# A minibinder for archaeal ribosomal protein L24

The target was the archaeal 50S ribosomal protein L24, part of the large ribosomal subunit. Every structure and effect described here was predicted, and none rests on a binding measurement.

Target sequence: MSIKPKKQRKAQSQAPAHKRSEAIVSPLSKELRSRHKRRNIRLIVGDKVKVMRGSMKGKSGVVRTVKVKDQKVLIEGIDRGKKDGSRALIPLHPSNLQIIDIKLDDKLRIKRK

Starting design: DEEVERYIRRLRDRVIREFDRLARRYPDDDYEILANIQDFIVDLLEENGVSEERNEDLYWELNDRLMIRMYARLAEHRRRRARRRRRNQ

Structure prediction before any mutation:
Amino acid sequence: MSIKPKKQRKAQSQAPAHKRSEAIVSPLSKELRSRHKRRNIRLIVGDKVKVMRGSMKGKSGVVRTVKVKDQKVLIEGIDRGKKDGSRALIPLHPSNLQIIDIKLDDKLRIKRK
Amino acid sequence: DEEVERYIRRLRDRVIREFDRLARRYPDDDYEILANIQDFIVDLLEENGVSEERNEDLYWELNDRLMIRMYARLAEHRRRRARRRRRNQ
């Protein structure tokens, strides 16, 4: 009888099972909710989001970095200018972001009940 | 703000109870816990007359306050799960 490794054995050796345990979510726009029949999904790099709260409210951009452990998101084009002309991206909390467009190659993350 | 605090005081215990129910139902799937508690919070706010269309600023403030608490509770859940897994090995 041994081990019945339903191909999961290889997946376990390449990706720790508890990696699915670290996630952040953000609400979908009304259009996306209608289309995908979900109110929120896991936020990933490449999604387009709109800032719904705070000093950057109303701005939108493509997610550049997701810091799951810190619960912070860096968004292209949402930055603070410094006096020397350089720019620093402003870290934002996912509860303040609304997803307005999703990365197409991740549509499997939408198929859930 | 006094209005925000009234809502939080009224709703927080229900949100916590639902989180704990979800954590028992999906003990190893933090994404399912988080996605479902976010849905619950939205429904709960709507039941109490708060929606993005009706009260945008209040809605997003309450959602932020409640969800930050849920992320904190999820971190505690993850620590308990990690301890349990070490003991079972």
């Amino acid at each position: 009888m041994s081990i019945k490794p339903k191909k999961q054995r290889k997946a376990q050796s390449q990706a720790p099972a508890h990696k699915r345990s670290e996630a952040i979510v953000s609400p979908l726009s009304k259009e996306l909710r209608s289309r995908h029949k979900r109110r929120n999904i896991r936020l990933i790099v490449g999604d387009k989001v709109k800032v719904m709260r705070g000093s950057m409210k109303g701005k939108s951009g493509v997610v550049r970095t997701v810091k799951v452990k810190d619960q912070k998101v860096l968004i292209e084009g949402i930055d603070r200018g410094k006096k020397d002309g350089s720019r620093a991206l402003i870290p934002l909390h996912p509860s303040n972001l609304q997803i307005i467009d999703i990365k197409l190659d991740d549509k499997l993350r939408i198929k859930r009940k | 703000d006094e209005e925000v605090e009234r809502y939080i005081r009224r709703l927080r215990d229900r949100v916590i109870r639902e989180f704990d129910r979800l954590a028992r139902r999906y003990p190893d799937d933090d994404y399912e816990i988080l996605a479902n508690i976010q849905d619950f919070i939205v429904d709960l706010l709507e039941e109490n007359g708060v929606s993005e269309e009706r009260n945008e600023d209040l809605y997003w403030e309450l959602n932020d306050r409640l969800m930050i608490r849920m992320y904190a509770r999820l971190a505690e859940h993850r620590r308990r799960r990690a301890r349990r897994r070490r003991r079972n090995q």

The 89-residue binder sat on the target mainly through its second and third helices. On helix 2, Y31 and L34 covered the target's A23–V25 stretch, while Q38 and D39 met target N40. On helix 3, W60 lay against target P27, M52, R53 and Q98, and Y71 against target Q71, H93 and P94. Acidic binder residues paired with the target's lysines and arginines.

Each mutant was compared with the parent sequence, meaning the best design up to that point. Residues belong to the binder unless marked as the target's.

## Around target V25

With L34F in place, the binder was predicted to fall far below the parent sequence. Leucine had rested on target I24 and V25, whereas phenylalanine kept only V25. The rigid ring probably fitted this patch less well than a branched aliphatic side chain.

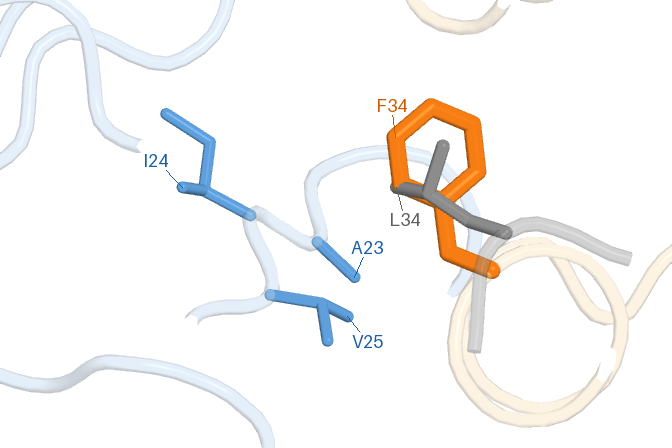
L34F beside target A23, I24 and V25, with the old side chain gray, the new one orange and the target's residues blue. These views use one predicted model apiece and draw its polar contacts as dashes; the text counts only contacts that most of the models share.

The complex bearing Y71L was likely much looser than the parent's. Tyrosine had hydrogen-bonded to the backbone of target V25 and pressed against target Q71, H93 and P94. Leucine offers neither ring nor hydroxyl, and the mutant could not be placed reliably on the target.

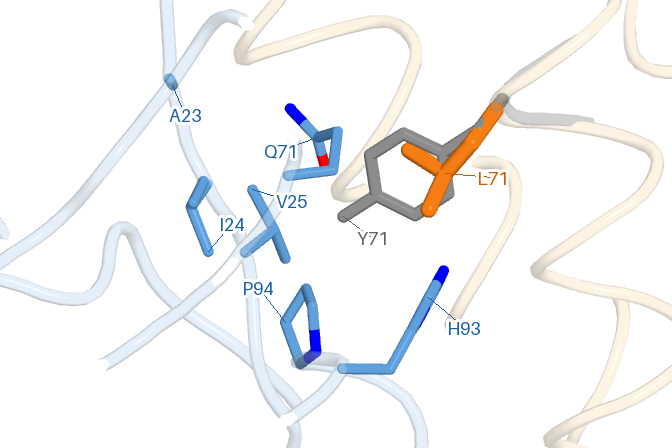
Y71L near target V25, Q71, H93 and P94.

## The charged rim

E46R left the design an equally good binder in the prediction, and the parent was kept. This helix 2 glutamate had only grazed target R39, and arginine made no lasting contact, although D39 gained a salt bridge to R39. The position seemed too peripheral for its charge to matter.

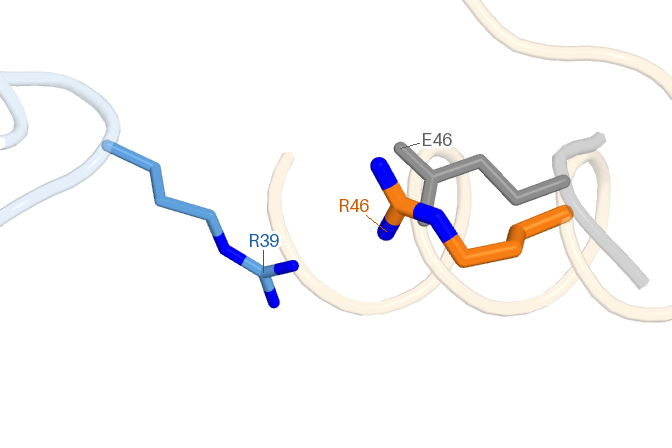
E46R near target R39.

The mutant bearing D39Y, E52V and E56Y was predicted to engage the target far less tightly than the parent. D39 had hydrogen-bonded to target N40, E52 had paired with target R33, and E56 had brushed target M52. No dependable binding mode emerged. Removing three acids opposite a basic surface may have hurt, but no single swap could be blamed.

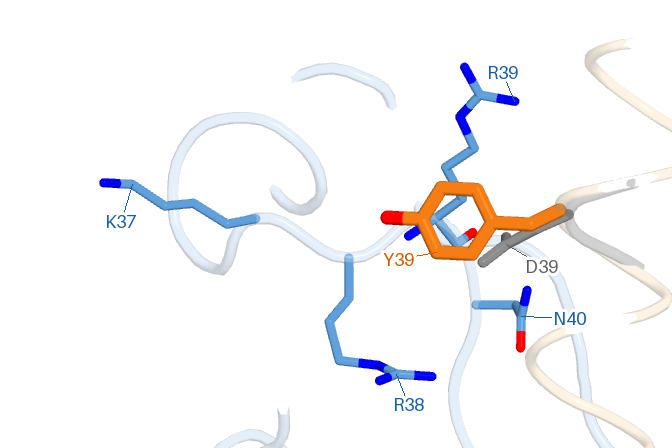
D39Y near target R38, R39 and N40, with the mutant laid onto the earlier design's pose.

With D57E in place, the binder was predicted to outbind the parent sequence, and the swap was carried forward. The contacts did not explain this: aspartate had formed a salt bridge with target K57, while glutamate held no steady partner. Glutamate's greater helix propensity may have steadied helix 3.

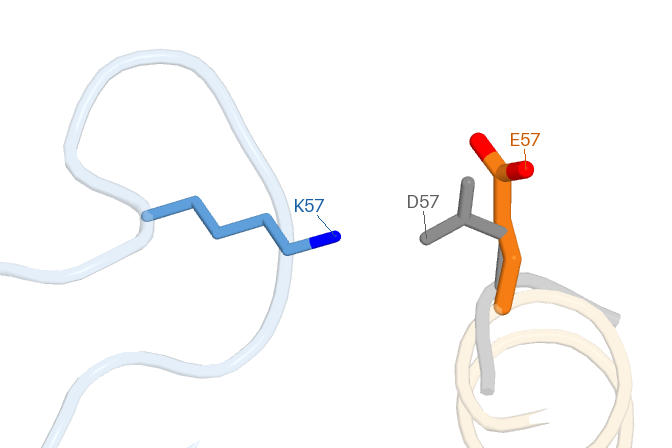
D57E near target K57.

## Facing target N40

The complex bearing Q38V was likely much looser than the parent's. Valine still lay against target N40, as glutamine had, and M67 gained contact with target S95, so the contacts alone gave no reason. A nonpolar, β-branched side chain may have suited neither the helix nor its polar neighbour.

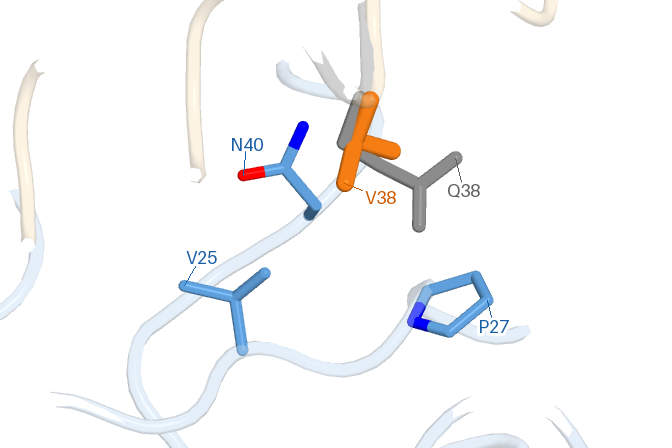
Q38V beside target V25, P27 and N40.

Q38N left the design a stronger predicted binder and became the parent sequence. The shorter amide stayed against target N40 and added a hydrogen bond to it. A35 and D39 gave up their own bonds to that residue, and D43 lost its salt bridge to target R39. Meanwhile D30 settled along target S21–A23, with a backbone-to-backbone hydrogen bond to S21. Asparagine apparently let helix 2 seat more favorably.

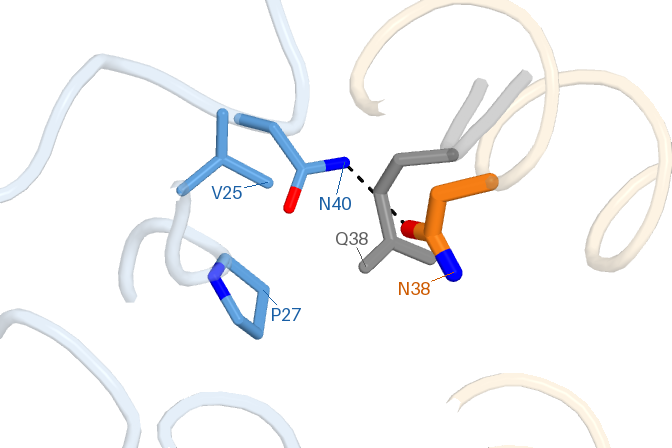
Q38N beside target V25, P27 and N40.

## The connecting loop and its flanking helices

The binder bearing E52D was predicted to engage the target less tightly than the parent. From the loop between helices 2 and 3, glutamate had reached target R33 to form a salt bridge. Aspartate kept the charge but lost the contact, presumably because it was too short.

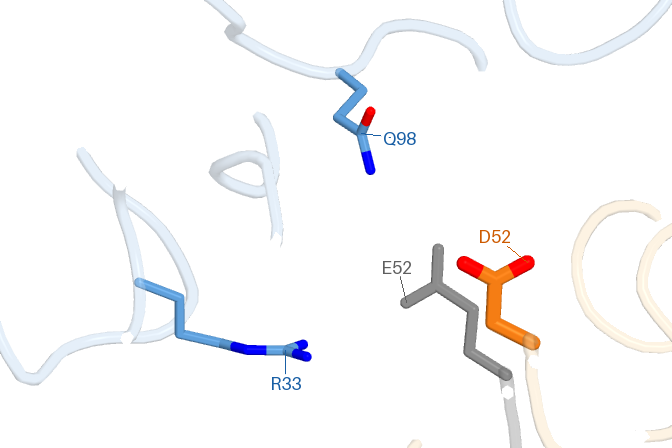
E52D near target R33 and Q98.

With Y31W, E57K and L74A in place, the binder was expected to underperform the parent by a wide margin. Y31 had nestled against target V25, I41 and R42, E57 had skimmed target K57, and L74 had no regular target partner. The mutant's placement was uncertain. Extra bulk at 31, charge repulsion at 57 or poorer internal packing at 74 could each have contributed.

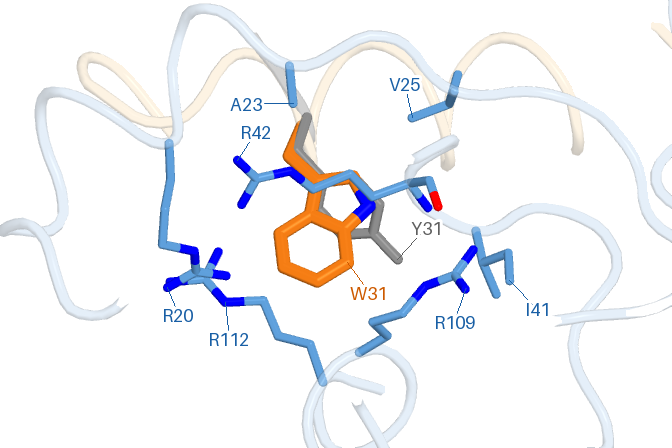
Y31W among target V25, I41 and R42.

## Helix 3 along target R53 and H93–N96

The complex bearing D64Q was likely no different in strength from the parent's, and the swap was not kept. Aspartate had made a salt bridge to target R53 and a hydrogen bond to target S95. Glutamine instead touched and hydrogen-bonded to target R53 and N96, suggesting that neutral polar contacts could replace the charge.

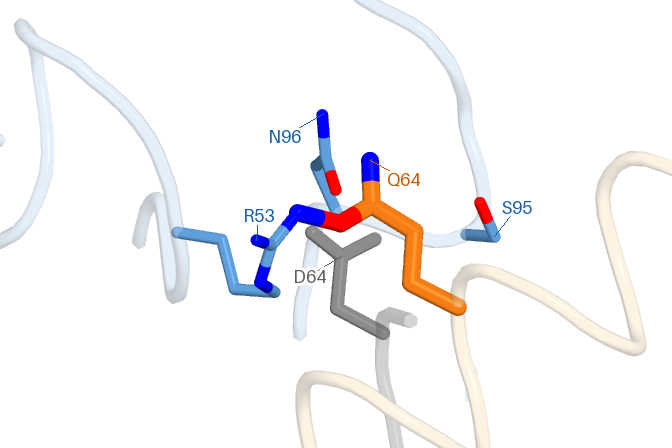
D64Q near target R53, S95 and N96.

D30I, E61N and Y71F together left the design a much weaker predicted binder, in a shifted pose. I30 retained only a contact with target S21, without the backbone bond, and N61 hydrogen-bonded to target R53, which glutamate had rested against. F71 stayed on target Q71, H93 and P94 but lost tyrosine's hydrogen bonds and its contact with target I24. Y31, L34 and R78 also lost contacts. The missing hydroxyl was a plausible cause, though it was not tested alone.

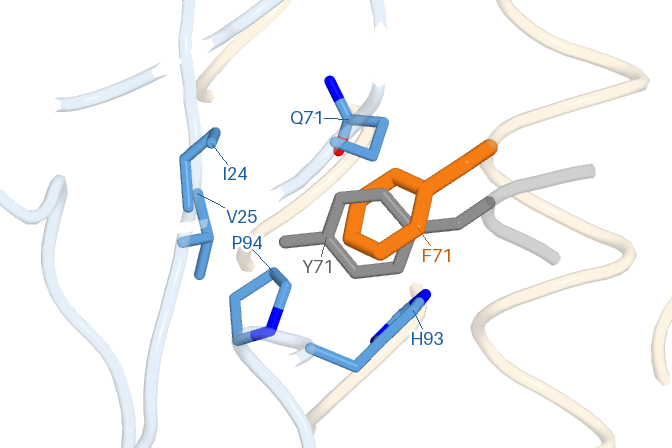
Y71F near target I24, V25, Q71, H93 and P94.

The binder bearing D64S, I68Q and A75R was predicted to engage the target more tightly, and it became the parent sequence. Serine gave up the salt bridge to target R53, which E61 now supplied, and hydrogen-bonded to target N96 and the backbone of target S95. Q68 kept isoleucine's contact with target H93 and added hydrogen bonds to target S95 and N96. R75 lay against and bonded to target Q71, which alanine had scarcely reached. Polar side chains seemed to suit this polar surface, but the credit belonged to the set.

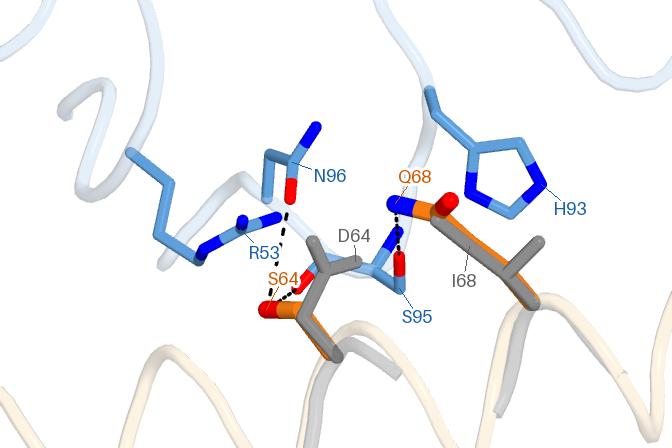
D64S and I68Q beside target R53, H93, S95 and N96.

With S64T in place, the binder appeared in the model to match the parent, which was retained. Threonine preserved the contacts with target R53 and S95, including a bond to the S95 backbone. It lost the bond to target N96, and Q68 lost its bonds to target S95 and N96, so that exact network was apparently not essential.

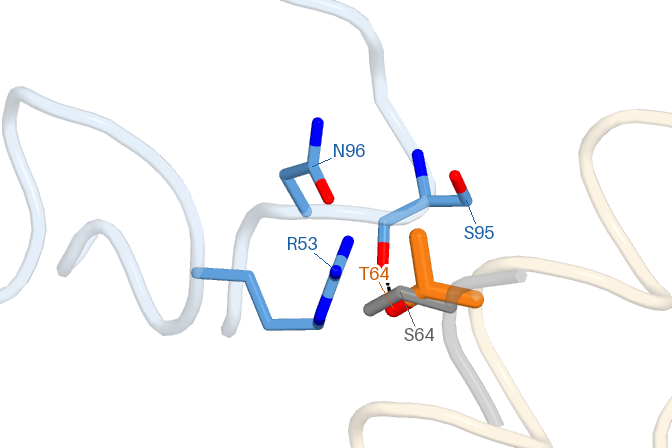
S64T near target R53, S95 and N96.

## The loop and the far end of helix 3

The complex bearing E52L was likely looser than the parent's. Leucine merely brushed target R33, where glutamate had formed a salt bridge. Along helix 2, D39 and D43 gained bonds to target R39, while D30, Y31 and N38 lost contacts. Together with E52D, this suggested that the position needed both charge and reach.

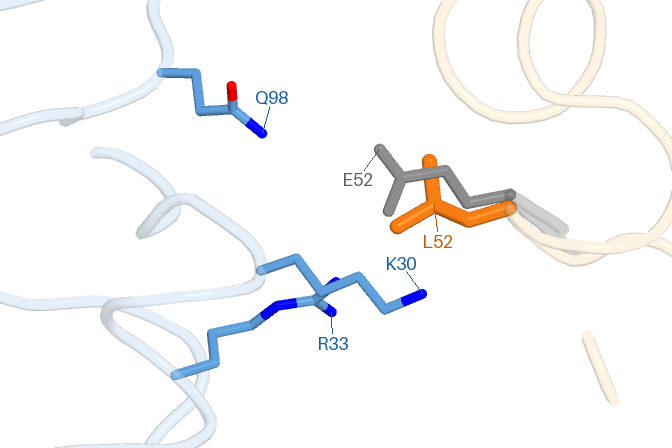
E52L near target K30, R33 and Q98.

Y71L, tried again on the current parent, left the design a far weaker predicted binder. Leucine still touched target Q71 and H93 but lost target I24 and P94, along with the hydrogen bonds to target V25 and Q71. D30 and Y31 also lost bonds to the target's backbone, and new contacts from Y31, D39 and S64 did not compensate. Tyrosine probably helped hold both helices in register.

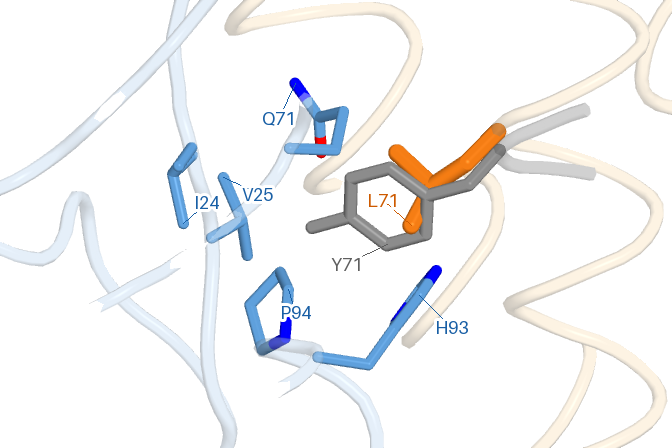
Y71L near target I24, V25, Q71, H93 and P94.

The binder bearing R85T was predicted to engage the target about as tightly as the parent, and the swap was dropped. Arginine had only grazed target S21 and threonine found no stable partner, so there was little to lose.

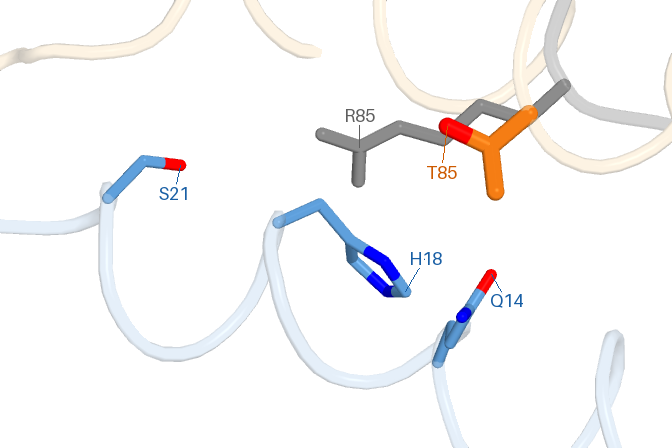
R85T near target Q14, H18 and S21.

## Around binder W60

With N38T, W60L and R81M in place, the binder was predicted to fall well short of the parent. T38 touched target N40 without asparagine's hydrogen bond. L60 kept target M52 and R53 but no longer spanned to target P27 and Q98, and M81 lost arginine's faint contact with target S21 and E22. Contacts also shifted along helix 2. The changes at 38 and 60 were the likelier causes, though they could not be separated.

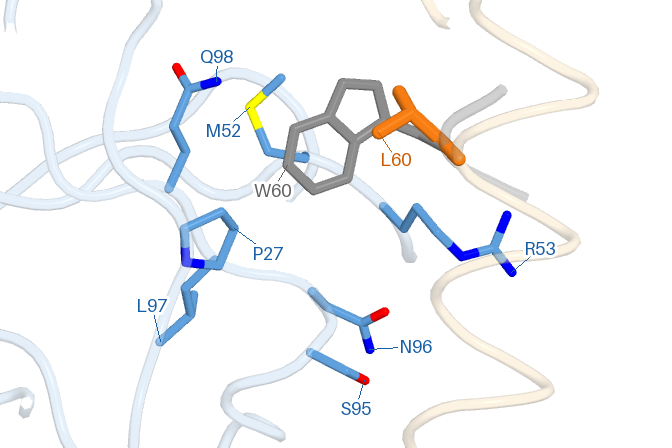
W60L among target P27, M52, R53 and Q98.

The complex bearing W60S, Q68S and Y71Q was likely far looser than the parent's, and no trustworthy pose was found. The swaps removed the rings that had covered target P27, M52, H93 and P94, and shortened the side chain that had bonded to target S95 and N96. Helix 3 probably had too little surface left to bury.

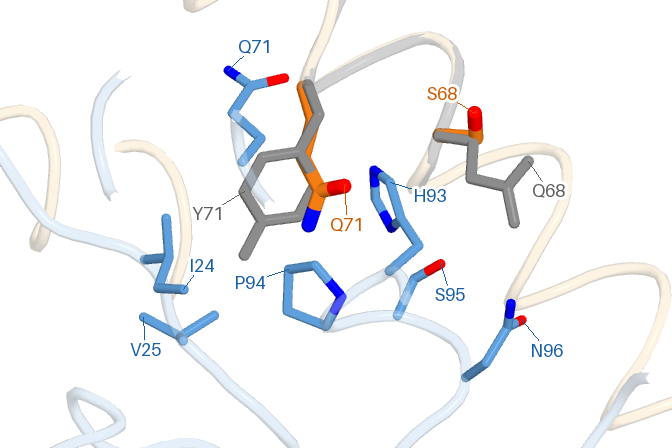
Y71Q and Q68S near target V25, H93, P94, S95 and N96, with the mutant laid onto the earlier design's pose.

Y59E left the design an equally good predicted binder and was not adopted. Tyrosine had made only glancing contact with target R39, and glutamate made no consistent one. E52 gained a salt bridge to target R39, W60 and E61 picked up contacts, and S64 lost its bond to the backbone of target S95, with no evident net effect.

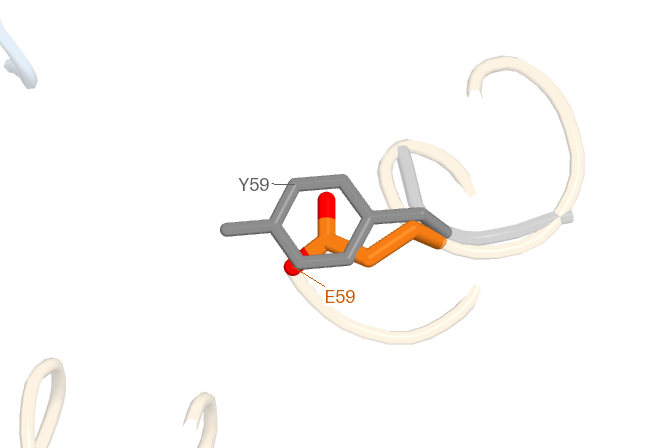
Y59E with the old binder laid onto the new pose, and no target residue close enough to be drawn.

## The whole interface

The best design carried Q38N, D57E, D64S, I68Q and A75R. It was predicted to bind far better than the starting design, with a confidently modelled interface.

Final design: DEEVERYIRRLRDRVIREFDRLARRYPDDDYEILANINDFIVDLLEENGVSEERNEELYWELNSRLMQRMYARLREHRRRRARRRRRNQ

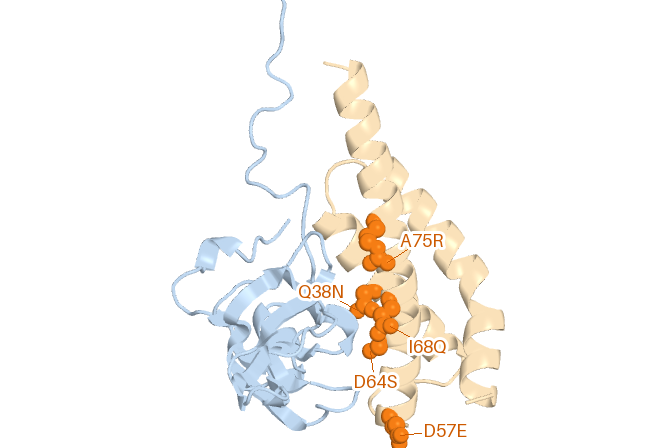
The whole final complex, with the target pale blue, the binder pale orange and the side chains that differ from the start shown as orange spheres.

The predictions favored a hydrophobic and aromatic center. Tyrosine at 71 supplied a ring for target H93 and P94 and a hydrogen bond to the backbone of target V25, while leucine at 34 fitted target I24 and V25. W60, across target P27, M52, R53 and Q98, and Y31, on target V25, I41 and R42, also looked worth keeping, although they were changed only alongside other swaps.

Around that center, the predictions favored polar side chains of the right length: asparagine at 38 for target N40, glutamate at 52 for target R33, and glutamate over aspartate at 57. S64, Q68 and R75 were favored as a group against target S95, N96 and Q71, with threonine tolerated at 64. The peripheral positions 46, 59 and 85 were indifferent to the swaps tried. The predictions argued against shrinking the aromatic residues of helix 3, putting phenylalanine at 34 or valine at 38, and shortening or neutralizing the acid at 52.